# Side-chain changes at a nanobody interface with GABARAP

This site on gamma-aminobutyric acid receptor-associated protein (GABARAP) poses a problem of mixed chemistry. Aliphatic and aromatic side chains lie among lysines, arginines and glutamates, on a surface formed by helices and an exposed strand edge. A binder covering it must contend with nonpolar patches, both signs of charge and backbone hydrogen-bonding groups at once.

Target sequence: MSSQYQRSIPFEVRRREGETVRAKYPNKIPIIVERAARSQVPELEQNKYLVPSDLTVGQLFFLIRLRVSMRPEEALFFFVKNSIPPSSSPLAAVYEEHHEEDLFLYITYSNESVYGA

Starting nanobody sequence: EVQLVESGGGVVQPGGSLRLSCAASGFTFPDSPMYWYRQAAGIERELIASISGSSDPWYVDSVKGRFTISRDNSENTMYLQMNSLRAEDTGLYYCAADIIKFFKWKQYWGQGTLVTVSS

Predicted complex (target, then binder):
């Protein structure tokens, strides 16, 4: 399913933003973090982030979980291209492999571990 | 303390012109992409023009050739020159800016300036 950000902002504008940010902040990764359409977890107040490229997926997940305001026992899963990336993966590597054509990395979160394929 | 203040709205006849201004403060203006949105009565705001930090413009098809976005980084001000105005251009016009702090990337909005195109 396409991203809310992609549906609301034209590709030309998103691509230009991605190019500008990557050129100006080469050590940072532009990401879009959105709740899965059918998930029951709280929604983030904002979905656009510029994060250090040397974070791991696990570190990013921890920071995002803090912002979702969930209880410690509640499950939260993160997806890139319908797969759960390994928590030890460097974010820079995930970005190089999975960024969209607008140069953003898209991450979906859900309380369920189900993904396509 | 981000502030965006639109001005220059008013009533004009079809075919007329207006120039909108967006005065910005509280952030590093030259670095920030800037945007003009339009909201007609009863519909959602739509993005009509944007300008990058390097002054590269973008326009929605309905305003191409009639509207020109620009910025003056020395005055921290963005402009929208609107020519050949039509009744369907009537609406509330907002400026917006993307501002990056730490790992947050947030869009801020002005209060809007009203443009009425009527004969």
């Amino acid at each position: 399913m396409s991203s809310q950000y992609q549906r609301s902002i034209p590709f030309e504008v998103r691509r230009r933003e991605g190019e500008t940010v990557r050129a100006k902040y080469p050590n940072k990764i532009p990401i879009i973090v959105e709740r899965a359409a059918r998930s029951q977890v709280p929604e983030l107040e904002q979905n656009k982030y510029l994060v250090p490229s040397d974070l791991t997926v696990g570190q990013l997940f921890f920071l995002i979980r803090l912002r979702v305001s969930m209880r410690p026992e509640e499950a939260l899963f993160f997806f890139v291209k319908n797969s759960i990336p390994p928590s030890s993966s460097p974010l820079a590597a995930v970005y190089e492999e999975h960024h969209e054509e607008d140069l953003f990395l898209y991450i979906t979160y859900s309380n369920e571990s189900v993904y396509g394929a | 303390e981000v502030q965006l203040v639109e001005s220059g709205g008013g009533v004009v006849q079809p075919g007329g012109s207006l120039r909108l201004s967006c005065a910005a403060s509280g952030f590093t203006f030259p670095d920030s992409p800037m945007y003009w949105y339009r909201q007609a009565a009863g519909i959602e705001r739509e993005l009509i023009a944007s300008i990058s930090g390097s002054s590269d413009p973008w326009y929605v098809d309905s305003v191409k050739g009639r509207f020109t976005i620009s910025r003056d980084n020395s005055e921290n001000t963005m402009y929208l020159q609107m020519n050949s105005l039509r009744a369907e251009d009537t609406g509330l016009y907002y400026c917006a800016a993307d501002i990056i702090k730490f790992f947050k990337w947030k869009q801020y909005w002005g209060q809007g300036t009203l443009v009425t195109v009527s004969s």

All structures and mutational effects described here were computed by a predictive model, and none was measured. Residues are numbered sequentially along each chain, without an antibody numbering scheme.

In the starting design, the nanobody's first two complementarity-determining loops, CDR1 and CDR2, faced the helical surface bearing target Arg16, Glu17 and Lys24. In CDR3, binder Phe103 and Trp105 paired through their backbones with target Leu50 and Lys48, respectively. Each trial modified the best design so far, called the baseline, and was compared with it.

## 1. Y35N and D56Y

The combination of Y35N in CDR1 and D56Y in CDR2 was predicted to be harmful. Binder Tyr35 had hydrogen-bonded to target Glu17, while binder Asp56 had rested against target Arg16 and made a backbone hydrogen bond to it. The mutant could not be placed reliably, so its contacts were unknown. Asparagine may have been too short to reach the glutamate, or a negative charge may have been missed beside the arginine. The starting design remained the baseline.

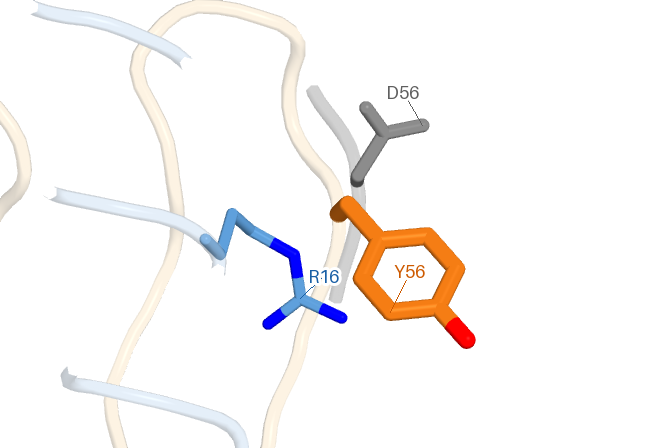
D56Y beside target Arg16, with the old side chain in gray, the new one in orange and the target in blue. Dashes in these pictures mark polar contacts in a single prediction; the text follows the consensus of the predictions, so the two can differ.

## 2. P33M and D98Q

Predicted affinity rose with P33M in CDR1 and D98Q in CDR3. Binder Pro33 had made no consistent contact, whereas methionine reached target Glu17 and Thr20. Binder Asp98 had formed a salt bridge with target Lys48 but lay close to the like-charged Glu17, and neutral glutamine hydrogen-bonded to both. Added packing, relief of repulsion or both could explain the gain. Elsewhere, binder Phe103 gained contact with target Arg67, and binder Lys104 left target Gln46. Both mutations were carried forward.

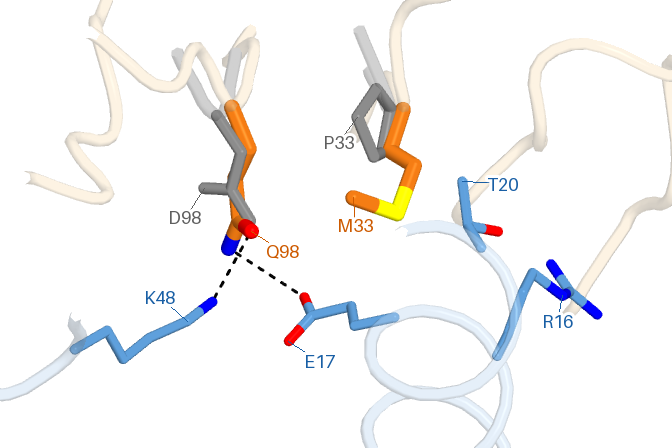
D98Q and P33M with target Arg16, Glu17, Thr20 and Lys48.

## 3. P57T and F103V

Together, P57T in CDR2 and F103V in CDR3 left predicted affinity about level. Threonine preserved the backbone hydrogen bond from binder position 57 to target Arg16. Valine gave up the phenyl ring's contacts with target Tyr49 and Arg67, touched target Val51 instead and stayed paired with the backbone of target Leu50. The survival of both main-chain interactions may explain the tolerance. Neither mutation was adopted.

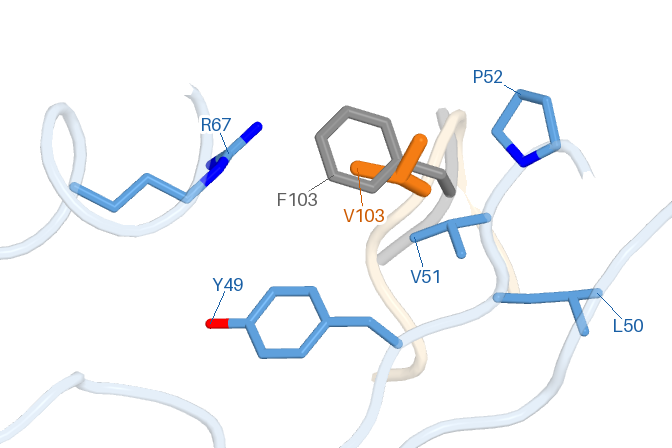
F103V with target Tyr49, Leu50, Val51, Pro52 and Arg67.

## 4. F103V

On its own, F103V was predicted to be harmless but offered no advantage. The smaller side chain again lost target Tyr49 and Arg67 while the backbone bond to target Leu50 held, suggesting that the aromatic ring was dispensable in this setting. Contact with target Gln46 passed from binder Lys106 to Lys104. The baseline kept Phe103.

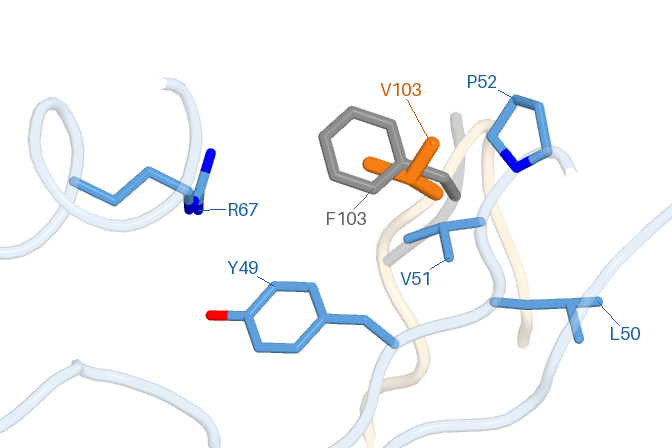
F103V beside the target segment from Tyr49 to Pro52, together with target Arg67.

## 5. F103V and W105L

With F103V and W105L in CDR3, the nanobody was less likely to bind, by the model. Binder Trp105 had contacted target Glu17, Val21, Lys48, Tyr49 and Phe104, and the mutant yielded no dependable arrangement for comparison. Because F103V alone had been tolerated, the loss probably arose from W105L or from the pairing. Leucine may have fitted the tryptophan's site poorly. Both mutations were discarded.

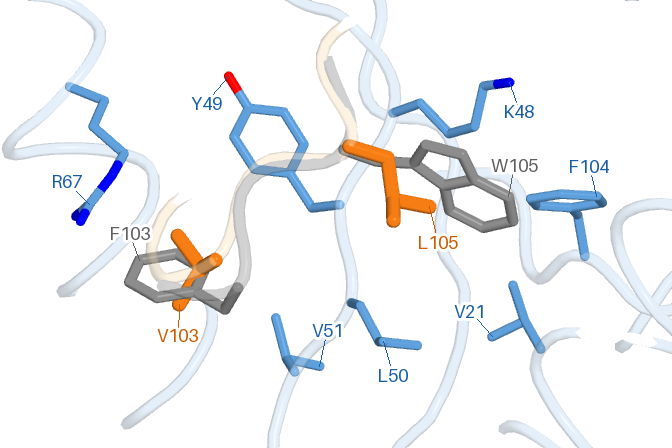
W105L and F103V with target Val21, Lys48, Tyr49, Leu50, Arg67 and Phe104.

## 6. K104L and K106V

The CDR3 mutations K104L and K106V gave a design far superior by the score. Binder Lys104 had lain against target Tyr49 with its positive charge near target Arg67, and leucine packed against both residues. Valine at binder position 106 maintained the lysine's contact with target Gln46. Replacing two cations with nonpolar groups plausibly eased repulsion from this basic part of the target, although their separate contributions were not resolved. Both entered the baseline.

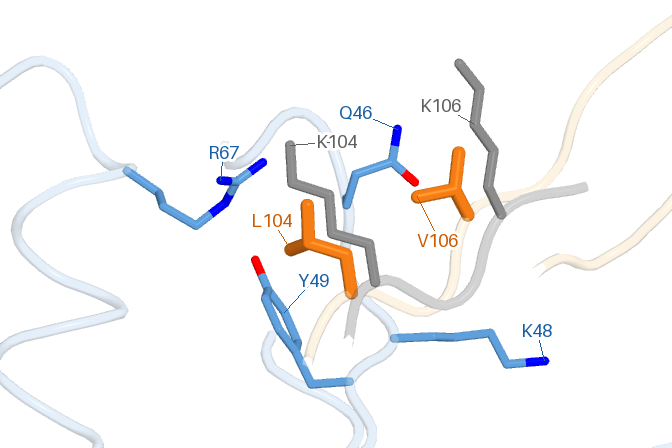
K104L and K106V with target Gln46, Lys48, Tyr49 and Arg67.

## 7. I100E

I100E in CDR3 was expected to reduce affinity sharply. Binder Ile100 had made a nonpolar contact with target Leu50, and glutamate lay against both that residue and target Tyr25. The likely cost was that of drawing a carboxylate out of water onto a largely hydrophobic patch. Binder Gln98 also gained packing against target Lys48, and binder Pro57 lost its backbone bond to target Arg16. Isoleucine was retained.

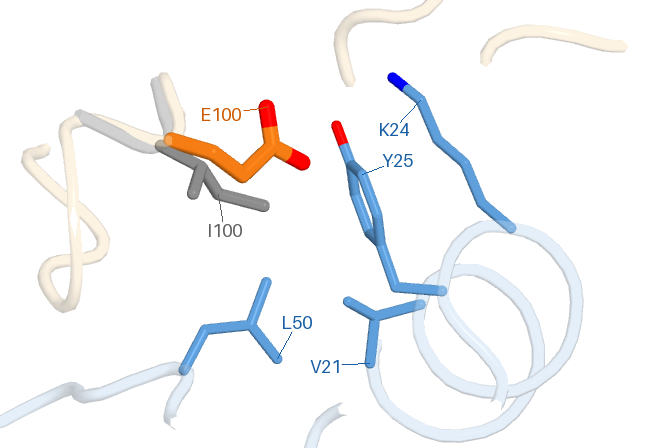
I100E with target Val21, Lys24, Tyr25 and Leu50.

## 8. L104W

L104W in CDR3 made little difference to predicted affinity. Tryptophan kept the leucine's contacts with target Tyr49 and Arg67 and added target Gln46, while its binder neighbors Phe103 and Trp105 reached target Pro52 and Leu50, respectively. However, binder Asp56 and Pro57 lost their backbone bonds to target Arg16, and binder Gln98 lost its hydrogen bond to target Glu17. These changes may have offset one another. Leu104 stayed in the baseline.

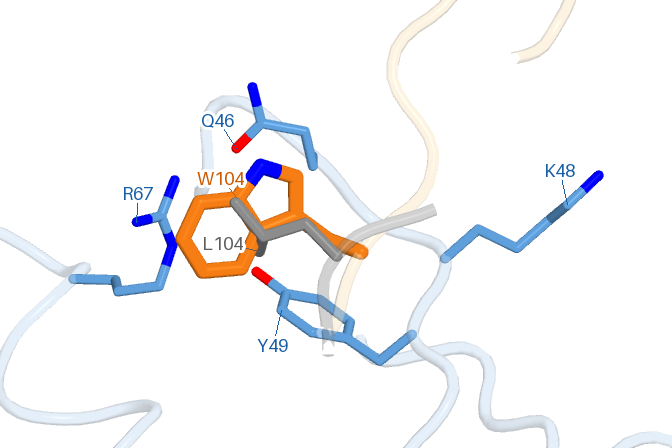
L104W with target Gln46, Lys48, Tyr49 and Arg67.

## 9. W105I

W105I in CDR3 was expected to enhance affinity. Isoleucine relinquished target Glu17, Val21 and Phe104, but kept the backbone pairing with target Lys48 and packed along Lys48, Tyr49 and Leu50 of that strand. Binder Leu104 additionally reached target Gln46. Isoleucine branches at its β-carbon and favors an extended backbone, which may have suited strand pairing better than tryptophan or the leucine of trial 5. The mutation was carried forward.

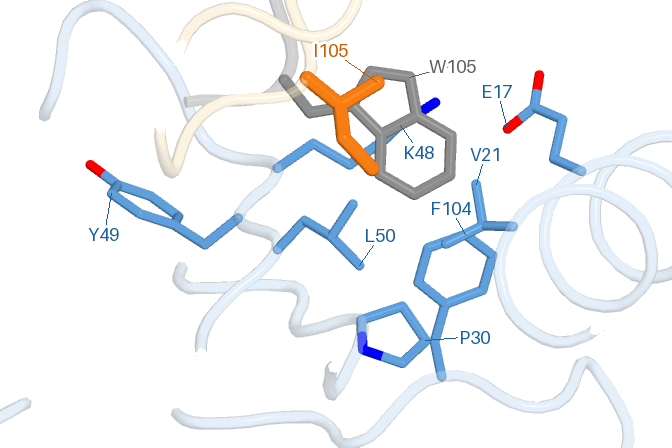
W105I with target Glu17, Val21, Pro30, Lys48, Tyr49, Leu50 and Phe104.

## 10. P57D

The CDR2 mutation P57D was essentially neutral by the score. In this baseline, binder Pro57 no longer had a persistent target contact, and aspartate established none. The added negative charge apparently found no partner, despite the presence of target Arg16 in this region. The baseline was unchanged.

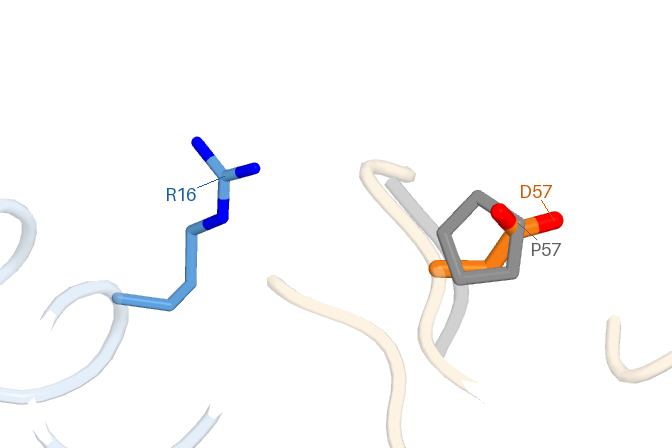
P57D with target Arg16.

## 11. I105Q

With I105Q in CDR3, predicted affinity fell. Glutamine preserved the backbone bond and packing with target Lys48 but lost target Tyr49 and Leu50. The hydrogen bond from binder Gln98 to target Glu17 also disappeared. Backbone pairing alone therefore seemed insufficient here, with a flexible, polar side chain a poor substitute for a well-fitted nonpolar one. Ile105 was kept.

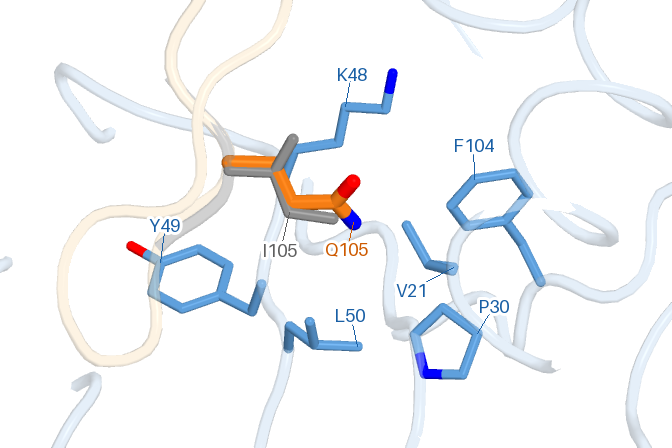
I105Q with target Val21, Pro30, Lys48, Tyr49, Leu50 and Phe104.

## 12. M33I and Q98F

Combining M33I in CDR1 with Q98F in CDR3 gave a design far inferior by the score. Isoleucine retained the methionine's contacts with target Arg16 and Glu17 and added target Thr20. Phenylalanine lay against target Glu17 and Val21 but could not replace the glutamine's hydrogen bonds to target Glu17 and Lys48. Depriving those charges of a polar partner was a plausible cause, although neither mutation was tested alone.

Farther away, binder Ser50 gained a hydrogen bond to target Arg16, binder Trp58 lost one to target Glu12, and binder Phe103 left target Leu63. The pair was rejected.

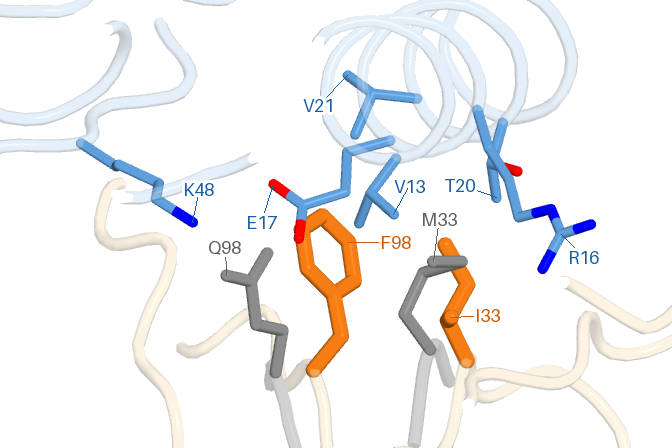
M33I and Q98F with target Val13, Arg16, Glu17, Thr20, Val21 and Lys48.

## 13. D56T and Q98R

D56T in CDR2 with Q98R in CDR3 was predicted to be very harmful. Threonine still touched target Arg16, though without the aspartate's complementary charge. Binder Arg98 formed a salt bridge with target Glu17 but brought a positive charge close to target Lys48, where glutamine had bonded to both. This mirrored the conflict of the original Asp98 and suggested that either charge would meet repulsion there, though D56T may have shared in the loss. Binder Ile105 also lost target Tyr49. Neither mutation was kept.

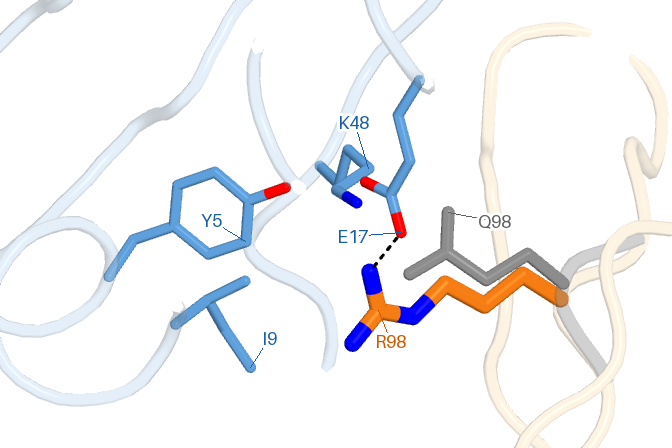
Q98R with target Tyr5, Ile9, Glu17 and Lys48.

## 14. M33K and F103E

M33K in CDR1 and F103E in CDR3 made the nanobody much less likely to bind, by the model. Binder Met33 had lain against target Arg16 and Glu17, and binder Phe103 against target Tyr49, Leu63 and Arg67. No trustworthy structure emerged, so new contacts could not explain the result. Each mutation put a charge where a nonpolar side chain had packed, and nearby opposite charges may not have repaid the cost of shedding water. The baseline stood.

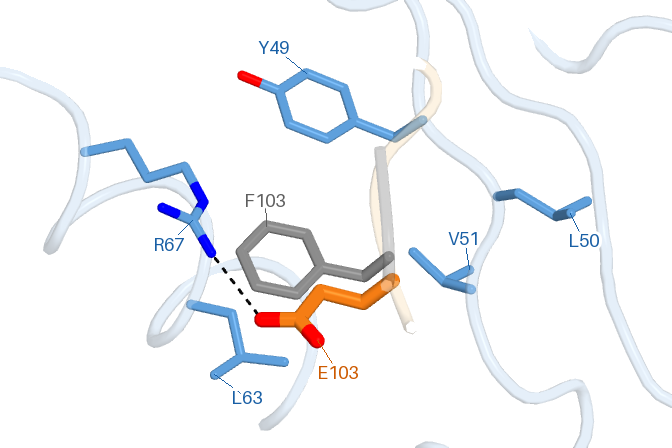
F103E with target Tyr49, Leu50, Val51, Leu63 and Arg67.

## 15. W58R and L104V

Introducing W58R in CDR2 and L104V in CDR3 was expected to reduce affinity. Binder Trp58 had covered target Pro10, Glu12 and Val13 and hydrogen-bonded to the glutamate. Arginine lost that bond and the proline contact, and it approached the like-charged target Arg16. Valine kept the leucine's partners, target Gln46, Tyr49 and Arg67, so the contacts pointed toward W58R without isolating it.

Binder Leu47 and Phe103 also picked up target Ile9 and Val51, respectively, while binder Gln98 lost its bond to target Glu17. Both mutations were dropped.

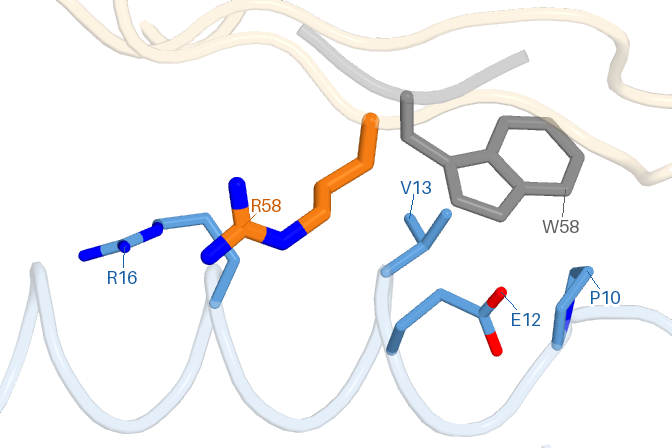
W58R with target Pro10, Glu12, Val13 and Arg16.

## 16. G53P

G53P in CDR2 was predicted to be helpful. Binder Gly53 had lacked a stable contact, whereas the proline ring rested on Thr20 in the target helix. Besides supplying nonpolar surface, proline may have restricted the loop to a shape suited to the site. The mutation joined the baseline.

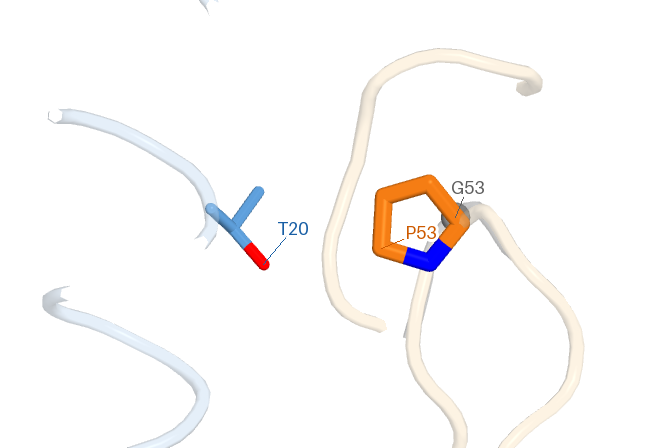
G53P with target Thr20.

## 17. I100A

After I100A in CDR3, predicted affinity was about the same. Binder Ile100 had contacted target Tyr25 and Leu50, and alanine kept only the tyrosine. Nearby, binder Ile105 exchanged target Tyr49 for Val21. Tolerance of so small a side chain suggested that the penalty for glutamate in trial 7 came from its charge more than from the loss of isoleucine. The mutation was not adopted.

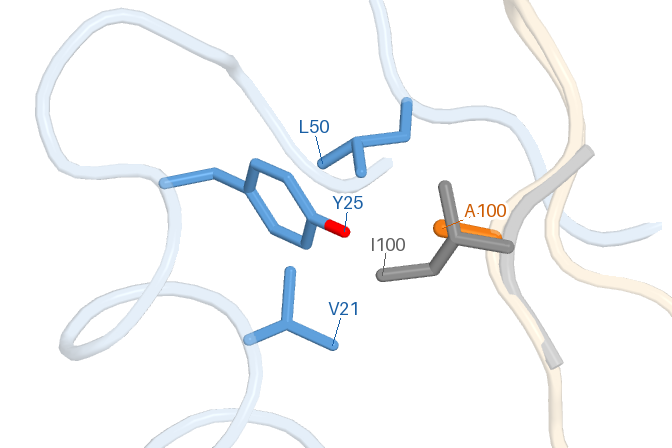
I100A with target Val21, Tyr25 and Leu50.

## The final design

The best design was that of trial 16, carrying P33M, G53P, D98Q, K104L, W105I and K106V. It was far superior to the starting nanobody by the score, and its interface was predicted with confidence.

Final nanobody sequence: EVQLVESGGGVVQPGGSLRLSCAASGFTFPDSMMYWYRQAAGIERELIASISPSSDPWYVDSVKGRFTISRDNSENTMYLQMNSLRAEDTGLYYCAAQIIKFFLIVQYWGQGTLVTVSS

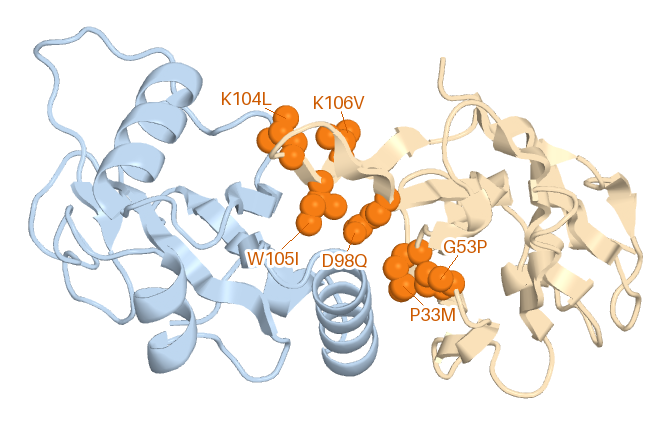
The whole final complex, with the target in pale blue, the binder in pale orange and side chains that differ from the start as orange spheres.

## What the target wants from a binder

Along the target strand, the predictions favored a nonpolar CDR3 segment, with binder positions 103 and 105 paired to the backbone of target Leu50 and Lys48. Fit appeared to matter more than size: isoleucine was the best residue tried at binder position 105, while 103 accepted phenylalanine or valine, 104 leucine or tryptophan, and 100 isoleucine or alanine. The largest gain came from jointly replacing the binder's lysines at 104 and 106 with leucine and valine, near target Arg67 and Gln46.

Between target Glu17 and Lys48, the favored designs placed a neutral hydrogen-bonding residue, binder Gln98. On the helical surface, they packed binder Met33 and Pro53 around target Thr20 and kept binder Trp58 over target Pro10, Glu12 and Val13. Binder Tyr35, Asp56 and the untested Asp31 supplied polar partners for target Glu17, Arg16 and Lys24, respectively.

Single mutations argued against glutamate at binder position 100 and glutamine at 105. Less directly, paired mutations argued against a charge or a phenyl ring at 98, leucine at 105, and charged replacements for the packing residues at 33, 58 and 103. Overall, the predictions favored well-fitted nonpolar side chains along the strand, a neutral amide between the target's opposing charges, and no added positive charge beside its arginines.